User: How can a binder bury greasy side chains on a protein surface while also accommodating the charged groups around them? The target is a CBS domain-containing protein from an Armatimonadota bacterium, and the design is a 68-residue minibinder.

Target: MNLSEIMTKELVTCTADETLTQAAKKMGDANVGSCPVVEGEQLVGLLTDRDIATRAVAKGLDPSTTKVSQVMTRDVITGHPQMSIEDACELLSENQIRRLPVVEGKKLVGFVALADLAIDVDEEEMVAETLHKISMPSKW

Starting binder: MSLEERARRAAARARTSEEARQAIRRVIEEHLGPPVTRDGRLRLNDRQEEELALIMIRVRREWREARR

The two are predicted to dock like this:
């Protein structure tokens, strides 16, 4: 089983030029904590609600004028559609992340959350091991 | 009755692993309200992700052990 079979294809995305207020409203309305940042169909970054809190609000930036590009993570860890679930879980644990944008070349084609694997895929023990490794307070 | 106990009771009727997963998922959907994506995936915030994933893992593990 590979990521193309299980990834979420209906994506909630934002653009680099949008304000943090616009992005936060979109994320809140969709009940998501992460928002891939795209330029056209190409992934250019990732914005999380934690990024908004720690990189903008905590620094006194005005979210109504601050752009997504000023706060987003640019070096995004990604998967590809033919990547196996096992390899994806290893990538998530090695990088201590719970969400993985899926790209084909630079084109954003999907999104995988670790919880979706636990709920929607018959690999609950592999996901339990991965979640345990991510929850450890250091690399140990 | 807790969400996990509801899930456990729903899964107990299942004859296959897929039936158990679907039964648990149905209990989770009832708890959250309707699905929010066209492909039927649940939209979960960070707190919900961990809690609901752990419930799924624990209840399915118990279901498999009961069938051995």
């Amino acid at each position: 089983m590979n990521l193309s079979e299980i990834m979420t294809k209906e994506l909630v995305t934002c653009t680099a030029d949008e304000t943090l207020t616009q992005a936060a409203k979109k994320m809140g309305d969709a009940n998501v904590g992460s928002c891939p940042v795209v330029e056209g169909e190409q992934l250019v970054g990732l914005l999380t609600d934690r990024d908004i809190a720690t990189r903008a609000v905590a620094k006194g930036l005005d979210p109504s004028t601050t752009k997504v590009s000023q706060v987003m993570t640019r070096d995004v860890i990604t998967g590809h559609p033919q990547m196996s679930i096992e390899d994806a879980c290893e990538l998530l644990s090695e990088n201590q992340i719970r969400r993985l944008p899926v790209v084909e070349g630079k084109k954003l084609v999907g999104f995988v959350a670790l919880a979706d694997l636990a709920i929607d895929v018959d690999e609950e023990e592999m996901v339990a091991e991965t979640l345990h490794k991510i929850s450890m307070p250091s690399k140990w | 009755m807790s969400l996990e106990e509801r899930a456990r009771r729903a899964a107990a009727r299942a004859r296959t692993s897929e039936e158990a997963r679907q039964a648990i998922r149905r209990v989770i959907e009832e708890h959250l309200g309707p699905p929010v994506t066209r492909d039927g995936r649940l939209r979960l915030n960070d707190r919900q992700e961990e809690e609901l994933a752990l419930i799924m893992i624990r209840v399915r593990r118990e279901w498999r052990e009961a069938r051995r």

Advisor: Burial strips away water, so polar groups caught in an interface need new partners. All structures and outcomes here are computed predictions, with nothing measured in a lab.

User: Taking the best design so far as the baseline, does changing binder Arg41 to Lys and Met56 to Phe outperform it?

Advisor: Yes, it is predicted to bind better. The start has no reliable docking. Now loop residue Lys41 hydrogen-bonds to the target's Ile6 backbone and forms a salt bridge with its Asp120, while Phe56, in helix 3, rests against target Ala118 and Ile119. Either substitution could be responsible, and both enter the baseline.

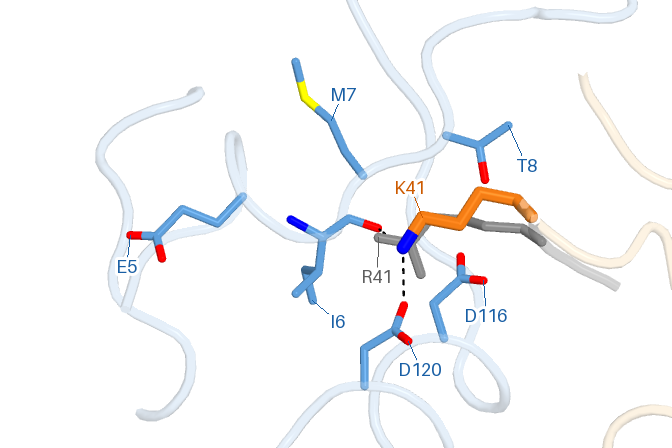
Arg41 to Lys, with the old side chain gray, the new one orange, and target residues including Ile6, Thr8 and Asp120 blue. Here and below, any dashes link polar atoms that lie close in one sampled model; the text follows the consensus of the predictions, so the two can differ.

User: Do Asp46 to Ser and Glu49 to Met leave binding intact?

Advisor: No, they impair predicted binding. Both helix 3 acids lose their salt bridges to target Arg99, and the binder's placement becomes uncertain. Neither substitution can be blamed alone, and the pair is dropped.

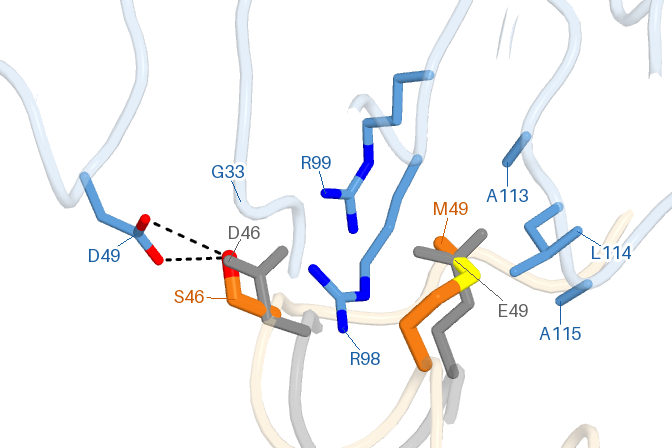
Asp46 to Ser and Glu49 to Met, with target Asp49, Arg99 and Ala115.

User: Is affinity preserved with Leu3 to Val and Pro34 to Val?

Advisor: Yes, predicted affinity is intact. Position 3, in helix 1, makes no lasting target contact, and loop position 34 only grazes target Asn31 either way. As with any tie, the baseline stays.

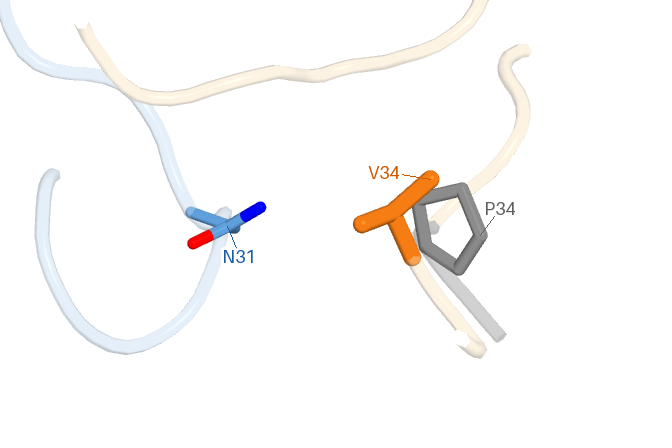
Pro34 to Val, with target Asn31.

User: Is binding lower or higher after Arg38 to Lys and Asp46 to Trp?

Advisor: Neither; it is predicted to be essentially the same. Loop position 38 loses its salt bridge to target Glu10 but keeps its backbone hydrogen bond there. Trp46 gives up the bridge to target Arg99 but removes a like charge beside target Asp49, possibly an even trade.

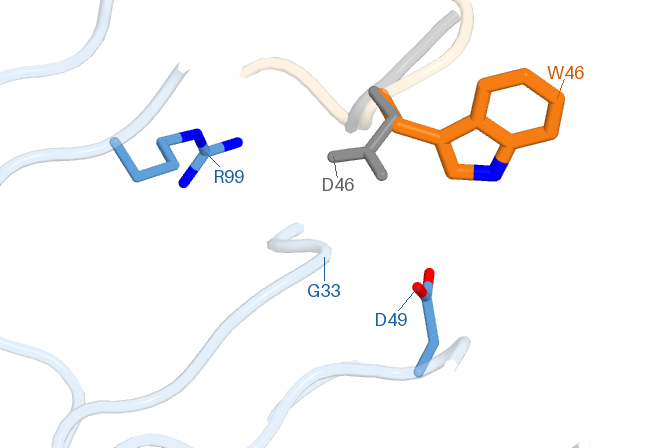
Asp46 to Trp, with target Gly33, Asp49 and Arg99.

User: What do Glu49 to Trp and Leu54 to Trp do to binding?

Advisor: They weaken predicted binding. In helix 3, Glu49 bonds to target Arg99 and the backbone of Leu114 and Ala115, while Leu54 touches target Leu131. No dependable complex emerges with two tryptophans, perhaps through crowding, so neither is kept.

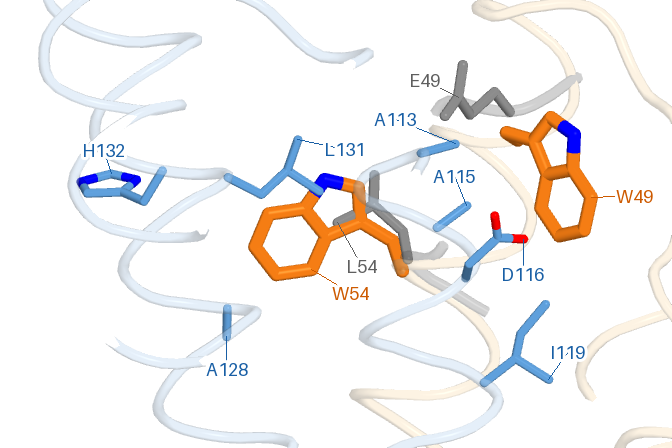
Glu49 to Trp and Leu54 to Trp, with target Ala115 and Leu131.

User: Does Glu49 to Met alone outperform the baseline?

Advisor: No, predicted performance is on par. Methionine trades the salt bridge and hydrogen bonds for packing against target Arg98, Arg99 and Ala113 through Ala115. That may compensate, along with new contacts from binder Leu44 and Arg60.

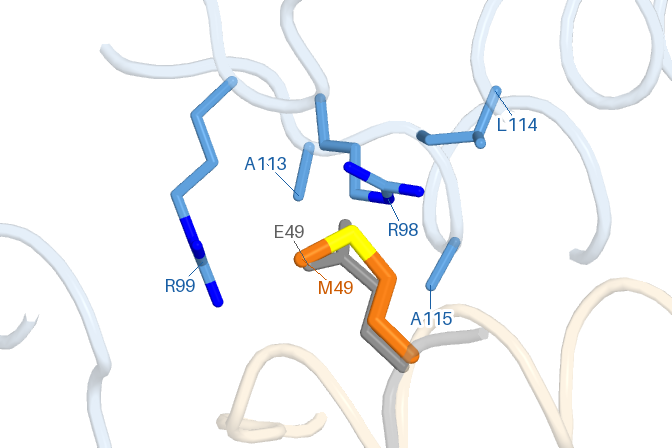
Glu49 to Met, with target Arg98, Arg99 and Ala113 through Ala115.

User: Does Asn45 to Lys leave binding intact?

Advisor: No, it impairs modelled binding. Loop residue Asn45 hydrogen-bonds to target Asn31, and with lysine the docking is unresolved. A long cation probably substitutes poorly for the short amide, so Asn45 stays.

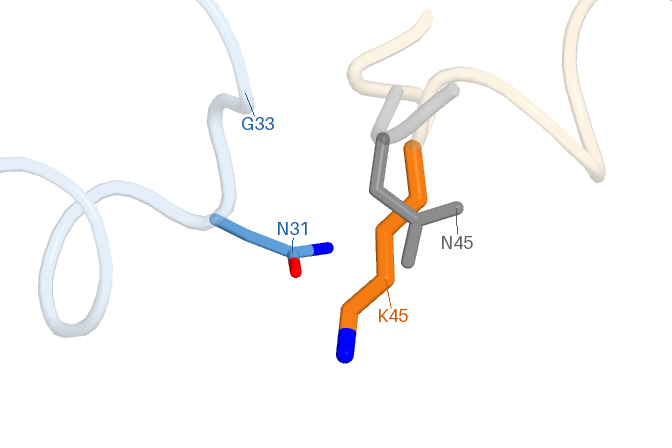
Asn45 to Lys, with target Asn31 and Gly33.

User: Does Glu50 to Asp preserve affinity?

Advisor: Yes, computed affinity is intact. Glu50, in helix 3, only brushes target Arg98 and Ser135. The shorter acid forms a salt bridge with Arg98, but to no evident benefit.

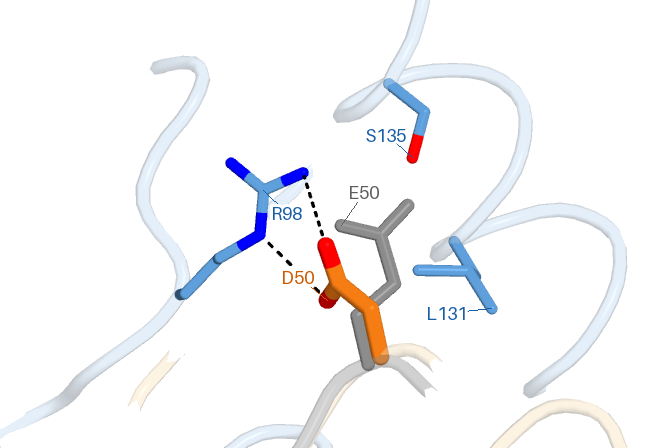
Glu50 to Asp, with target Arg98, Leu131 and Ser135.

User: Is binding lower or higher after Arg21 to Ile and Lys41 to Glu?

Advisor: Far lower, by prediction. Arg21, in helix 2, and Lys41 both pair with target Asp120. Removing one positive charge and reversing the other plausibly turns attraction into repulsion. The variant has no credible docking and is dropped.

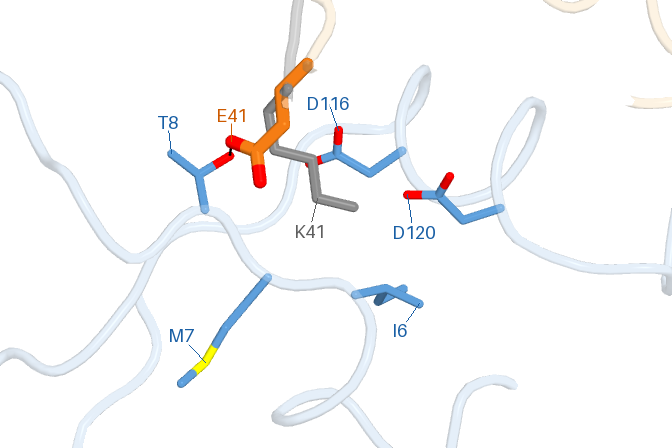
Lys41 to Glu, with target Ile6, Asp116 and Asp120.

User: What do Glu49 to Phe and Ala53 to Phe do?

Advisor: They greatly weaken predicted binding. Glu49 loses its polar group, and Ala53, which lightly touches target Ala115 and Ala118 from helix 3, becomes much larger. No clear binding mode remains, perhaps because two rings cannot fit. The baseline stands.

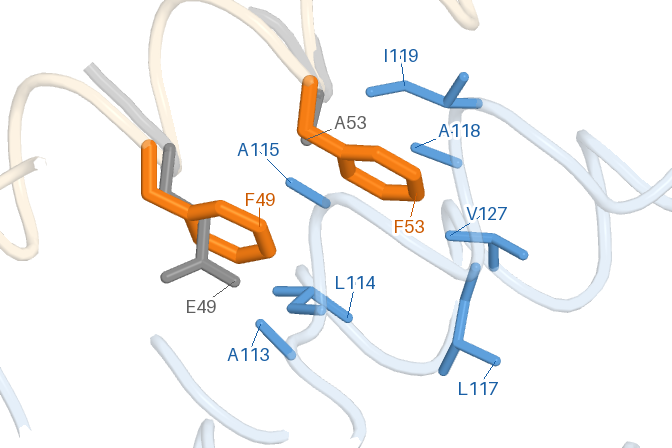
Glu49 to Phe and Ala53 to Phe laid onto the baseline's pose, with target Leu114, Ala115 and Ala118.

User: Does the Arg60 to Glu variant outperform the baseline?

Advisor: No, it is predicted to underperform badly. Arg60, in helix 3, bonds to the target backbone at Ala118 and Val121 and pairs with target Asp122. Glutamate leaves the placement uncertain, probably because this acidic patch repels it.

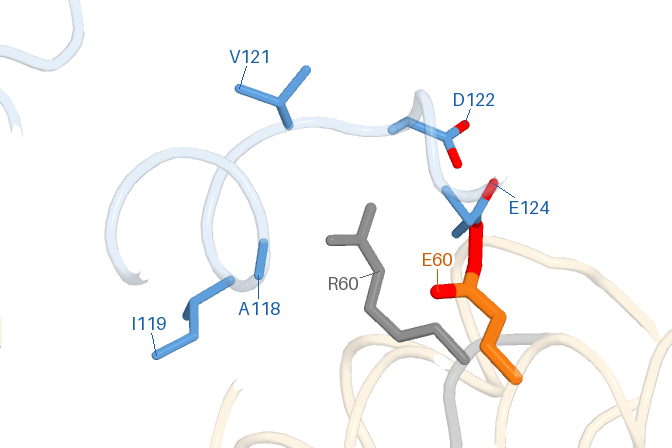
Arg60 to Glu, with target Ala118, Val121, Asp122 and Glu124.

User: Do Lys41 to Glu and Ile57 to Lys leave binding intact?

Advisor: No, they severely impair predicted binding, and no reliable complex emerges. An acid would face target Asp120, while a charge replaces the helix 3 isoleucine lying against target Val127 and Ala128. Either mismatch could hurt, and neither substitution is kept.

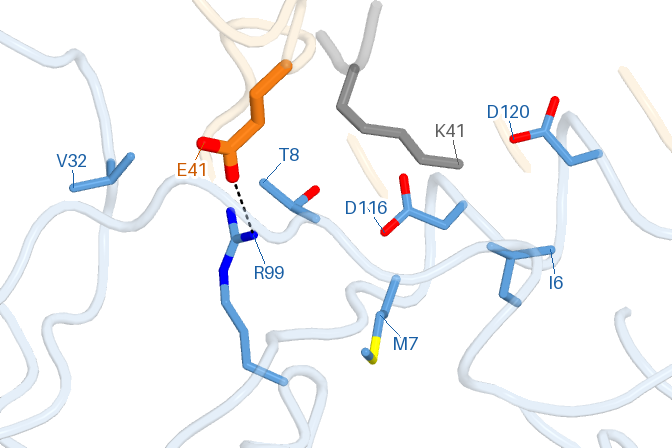
Lys41 to Glu, with target Ile6, Thr8 and Asp120.

User: Does Ser17 to Pro leave affinity intact?

Advisor: Yes, expected affinity holds. This helix 2 serine's hydrogen bond to target Asp122 disappears, suggesting that it is dispensable.

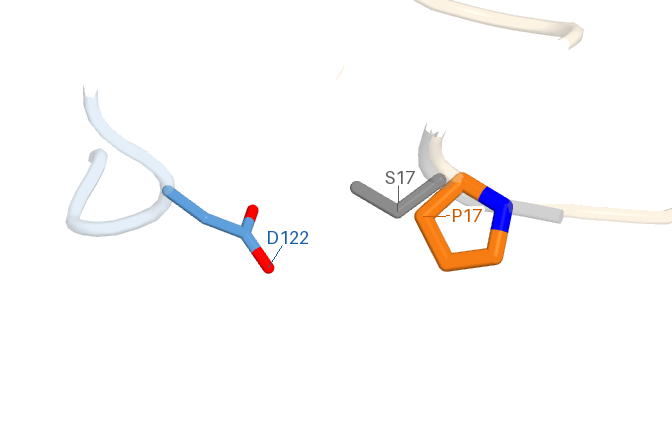
Ser17 to Pro, with target Asp122.

User: Is binding lower or higher after Asp46 to Ser and Ala53 to Val?

Advisor: Much higher, by prediction. Ser46 hydrogen-bonds to target Asp49 and Arg99, where aspartate brought a like charge close to Asp49. Val53 nestles against target Leu114, Ala115 and Ala118, a surface alanine hardly reaches. Binder Leu44 and Asn45 also gain backbone bonds with target Asn31, though some contacts elsewhere lapse.

Relieved repulsion and fuller packing may both help, but Ser46 also appears in the weaker variant with Met49, so the credit belongs to the pair. Both join the baseline.

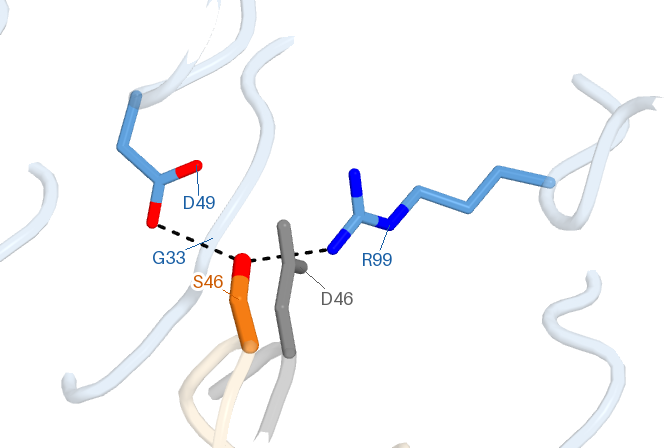
Asp46 to Ser, with target Gly33, Asp49 and Arg99.

User: What does Arg60 to Met do to binding?

Advisor: It strengthens predicted binding. Methionine gives up salt bridges to target Asp122 and Glu124 but still lies against Glu124. Binder Arg21 takes over the hydrogen bonds to the target backbone at Ala118 and Val121, so a neutral residue at 60 may free that site for it. Met60 is carried forward.

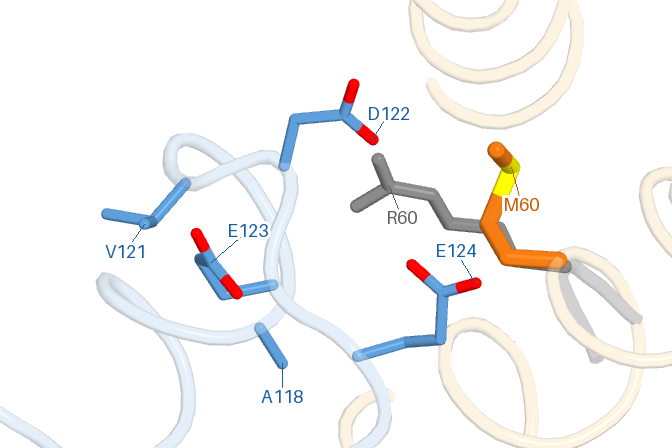
Arg60 to Met, with target Ala118, Val121, Asp122 and Glu124.

User: Does Glu50 to Asp outperform this new baseline?

Advisor: No, predicted performance is on par. Here either acid merely skims target Arg98, and Glu50 stays.

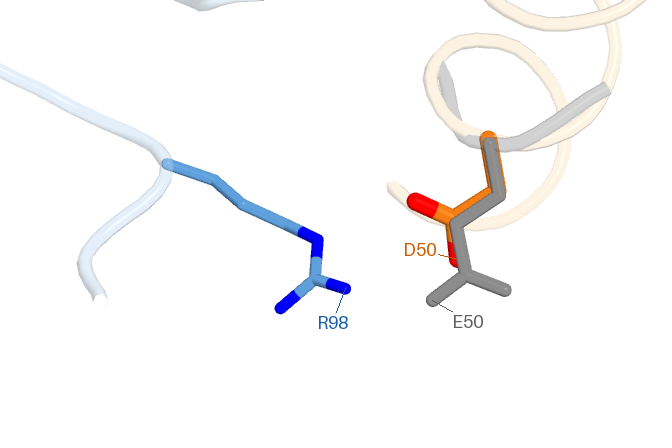
Glu50 to Asp, with target Arg98.

User: Does Leu44 to Met leave binding intact?

Advisor: No, it sharply impairs modelled binding. This loop residue keeps its backbone bond to target Asn31, adds one to Gly33 and reaches Ala115, and other contacts appear too. However, binder Asn45 and Arg21 lose hydrogen bonds to the target backbone. The interface may shift unfavorably, but the contacts do not clearly explain so large a drop.

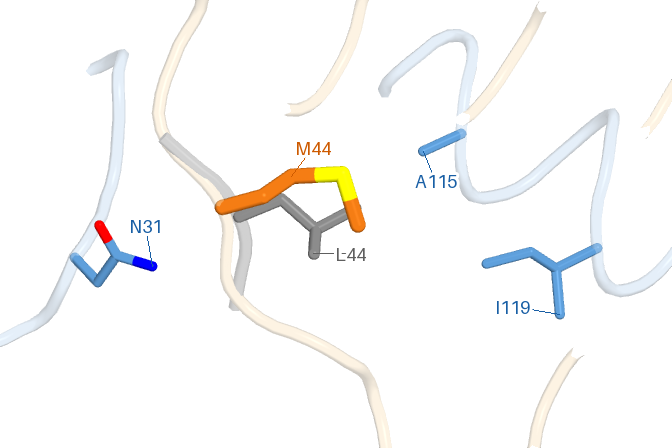
Leu44 to Met, with target Asn31, Ala115 and Ile119.

User: Is affinity preserved with Glu49 to Met and Leu52 to Val?

Advisor: No, predicted affinity drops steeply, and the docking becomes unreliable. Glu49 loses its bridge to target Arg99. Leu52 has no consistent target contact, but valine might destabilize helix 3. Met49 alone is tolerated on an earlier baseline, so the cause remains unclear.

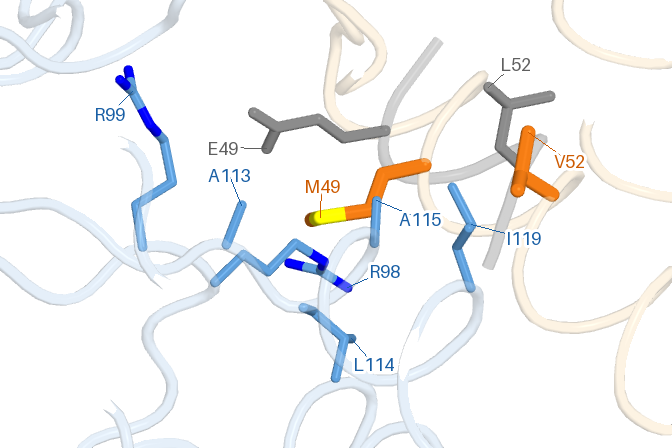
Glu49 to Met and Leu52 to Val, with target Arg99, Ala115 and Ile119.

User: Which design is best overall?

Advisor: The one combining Lys41, Ser46, Val53, Phe56 and Met60. It has a confidently modelled interface and is predicted to bind far better than the start.

Final binder: MSLEERARRAAARARTSEEARQAIRRVIEEHLGPPVTRDGKLRLNSRQEEELVLIFIRVMREWREARR

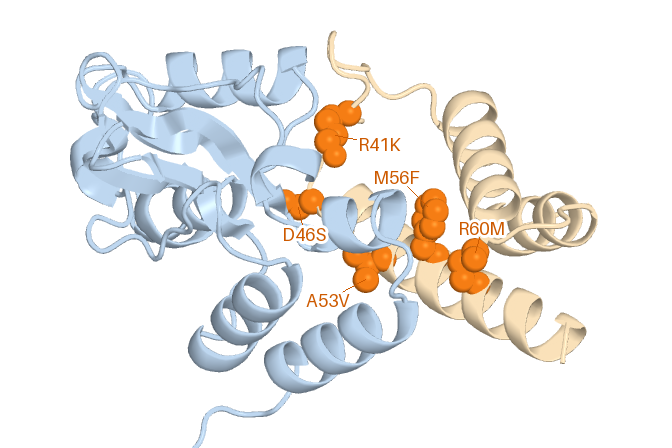
The whole final complex, with the target pale blue, the binder pale orange and side chains that differ from the start as orange spheres.

User: What does this target want from a binder?

Advisor: The predictions favor a hydrophobic face on helix 3, with Val53, Phe56 and Ile57 covering target Leu114, Ala115, Ala118, Ile119, Val127 and Ala128. Around it they favor matched polar groups: Lys41 by target Asp120, small neutral Ser46 by target Asp49 and Arg99, and Glu49 by that same arginine. Leu44 and Asn45 pair their backbones with target Asn31, while uncharged Met60 and positive Arg21 suit the target's acidic stretch around Asp122.

They disfavor an acid at binder position 60, lysine at 45 and methionine at 44. On evidence from paired substitutions only, they also discourage an acid at 41, a charge at 57, and aromatic bulk at 49 together with 53 or 54. Positions 3, 17, 34, 38 and 50 appear tolerant of the substitutions tried.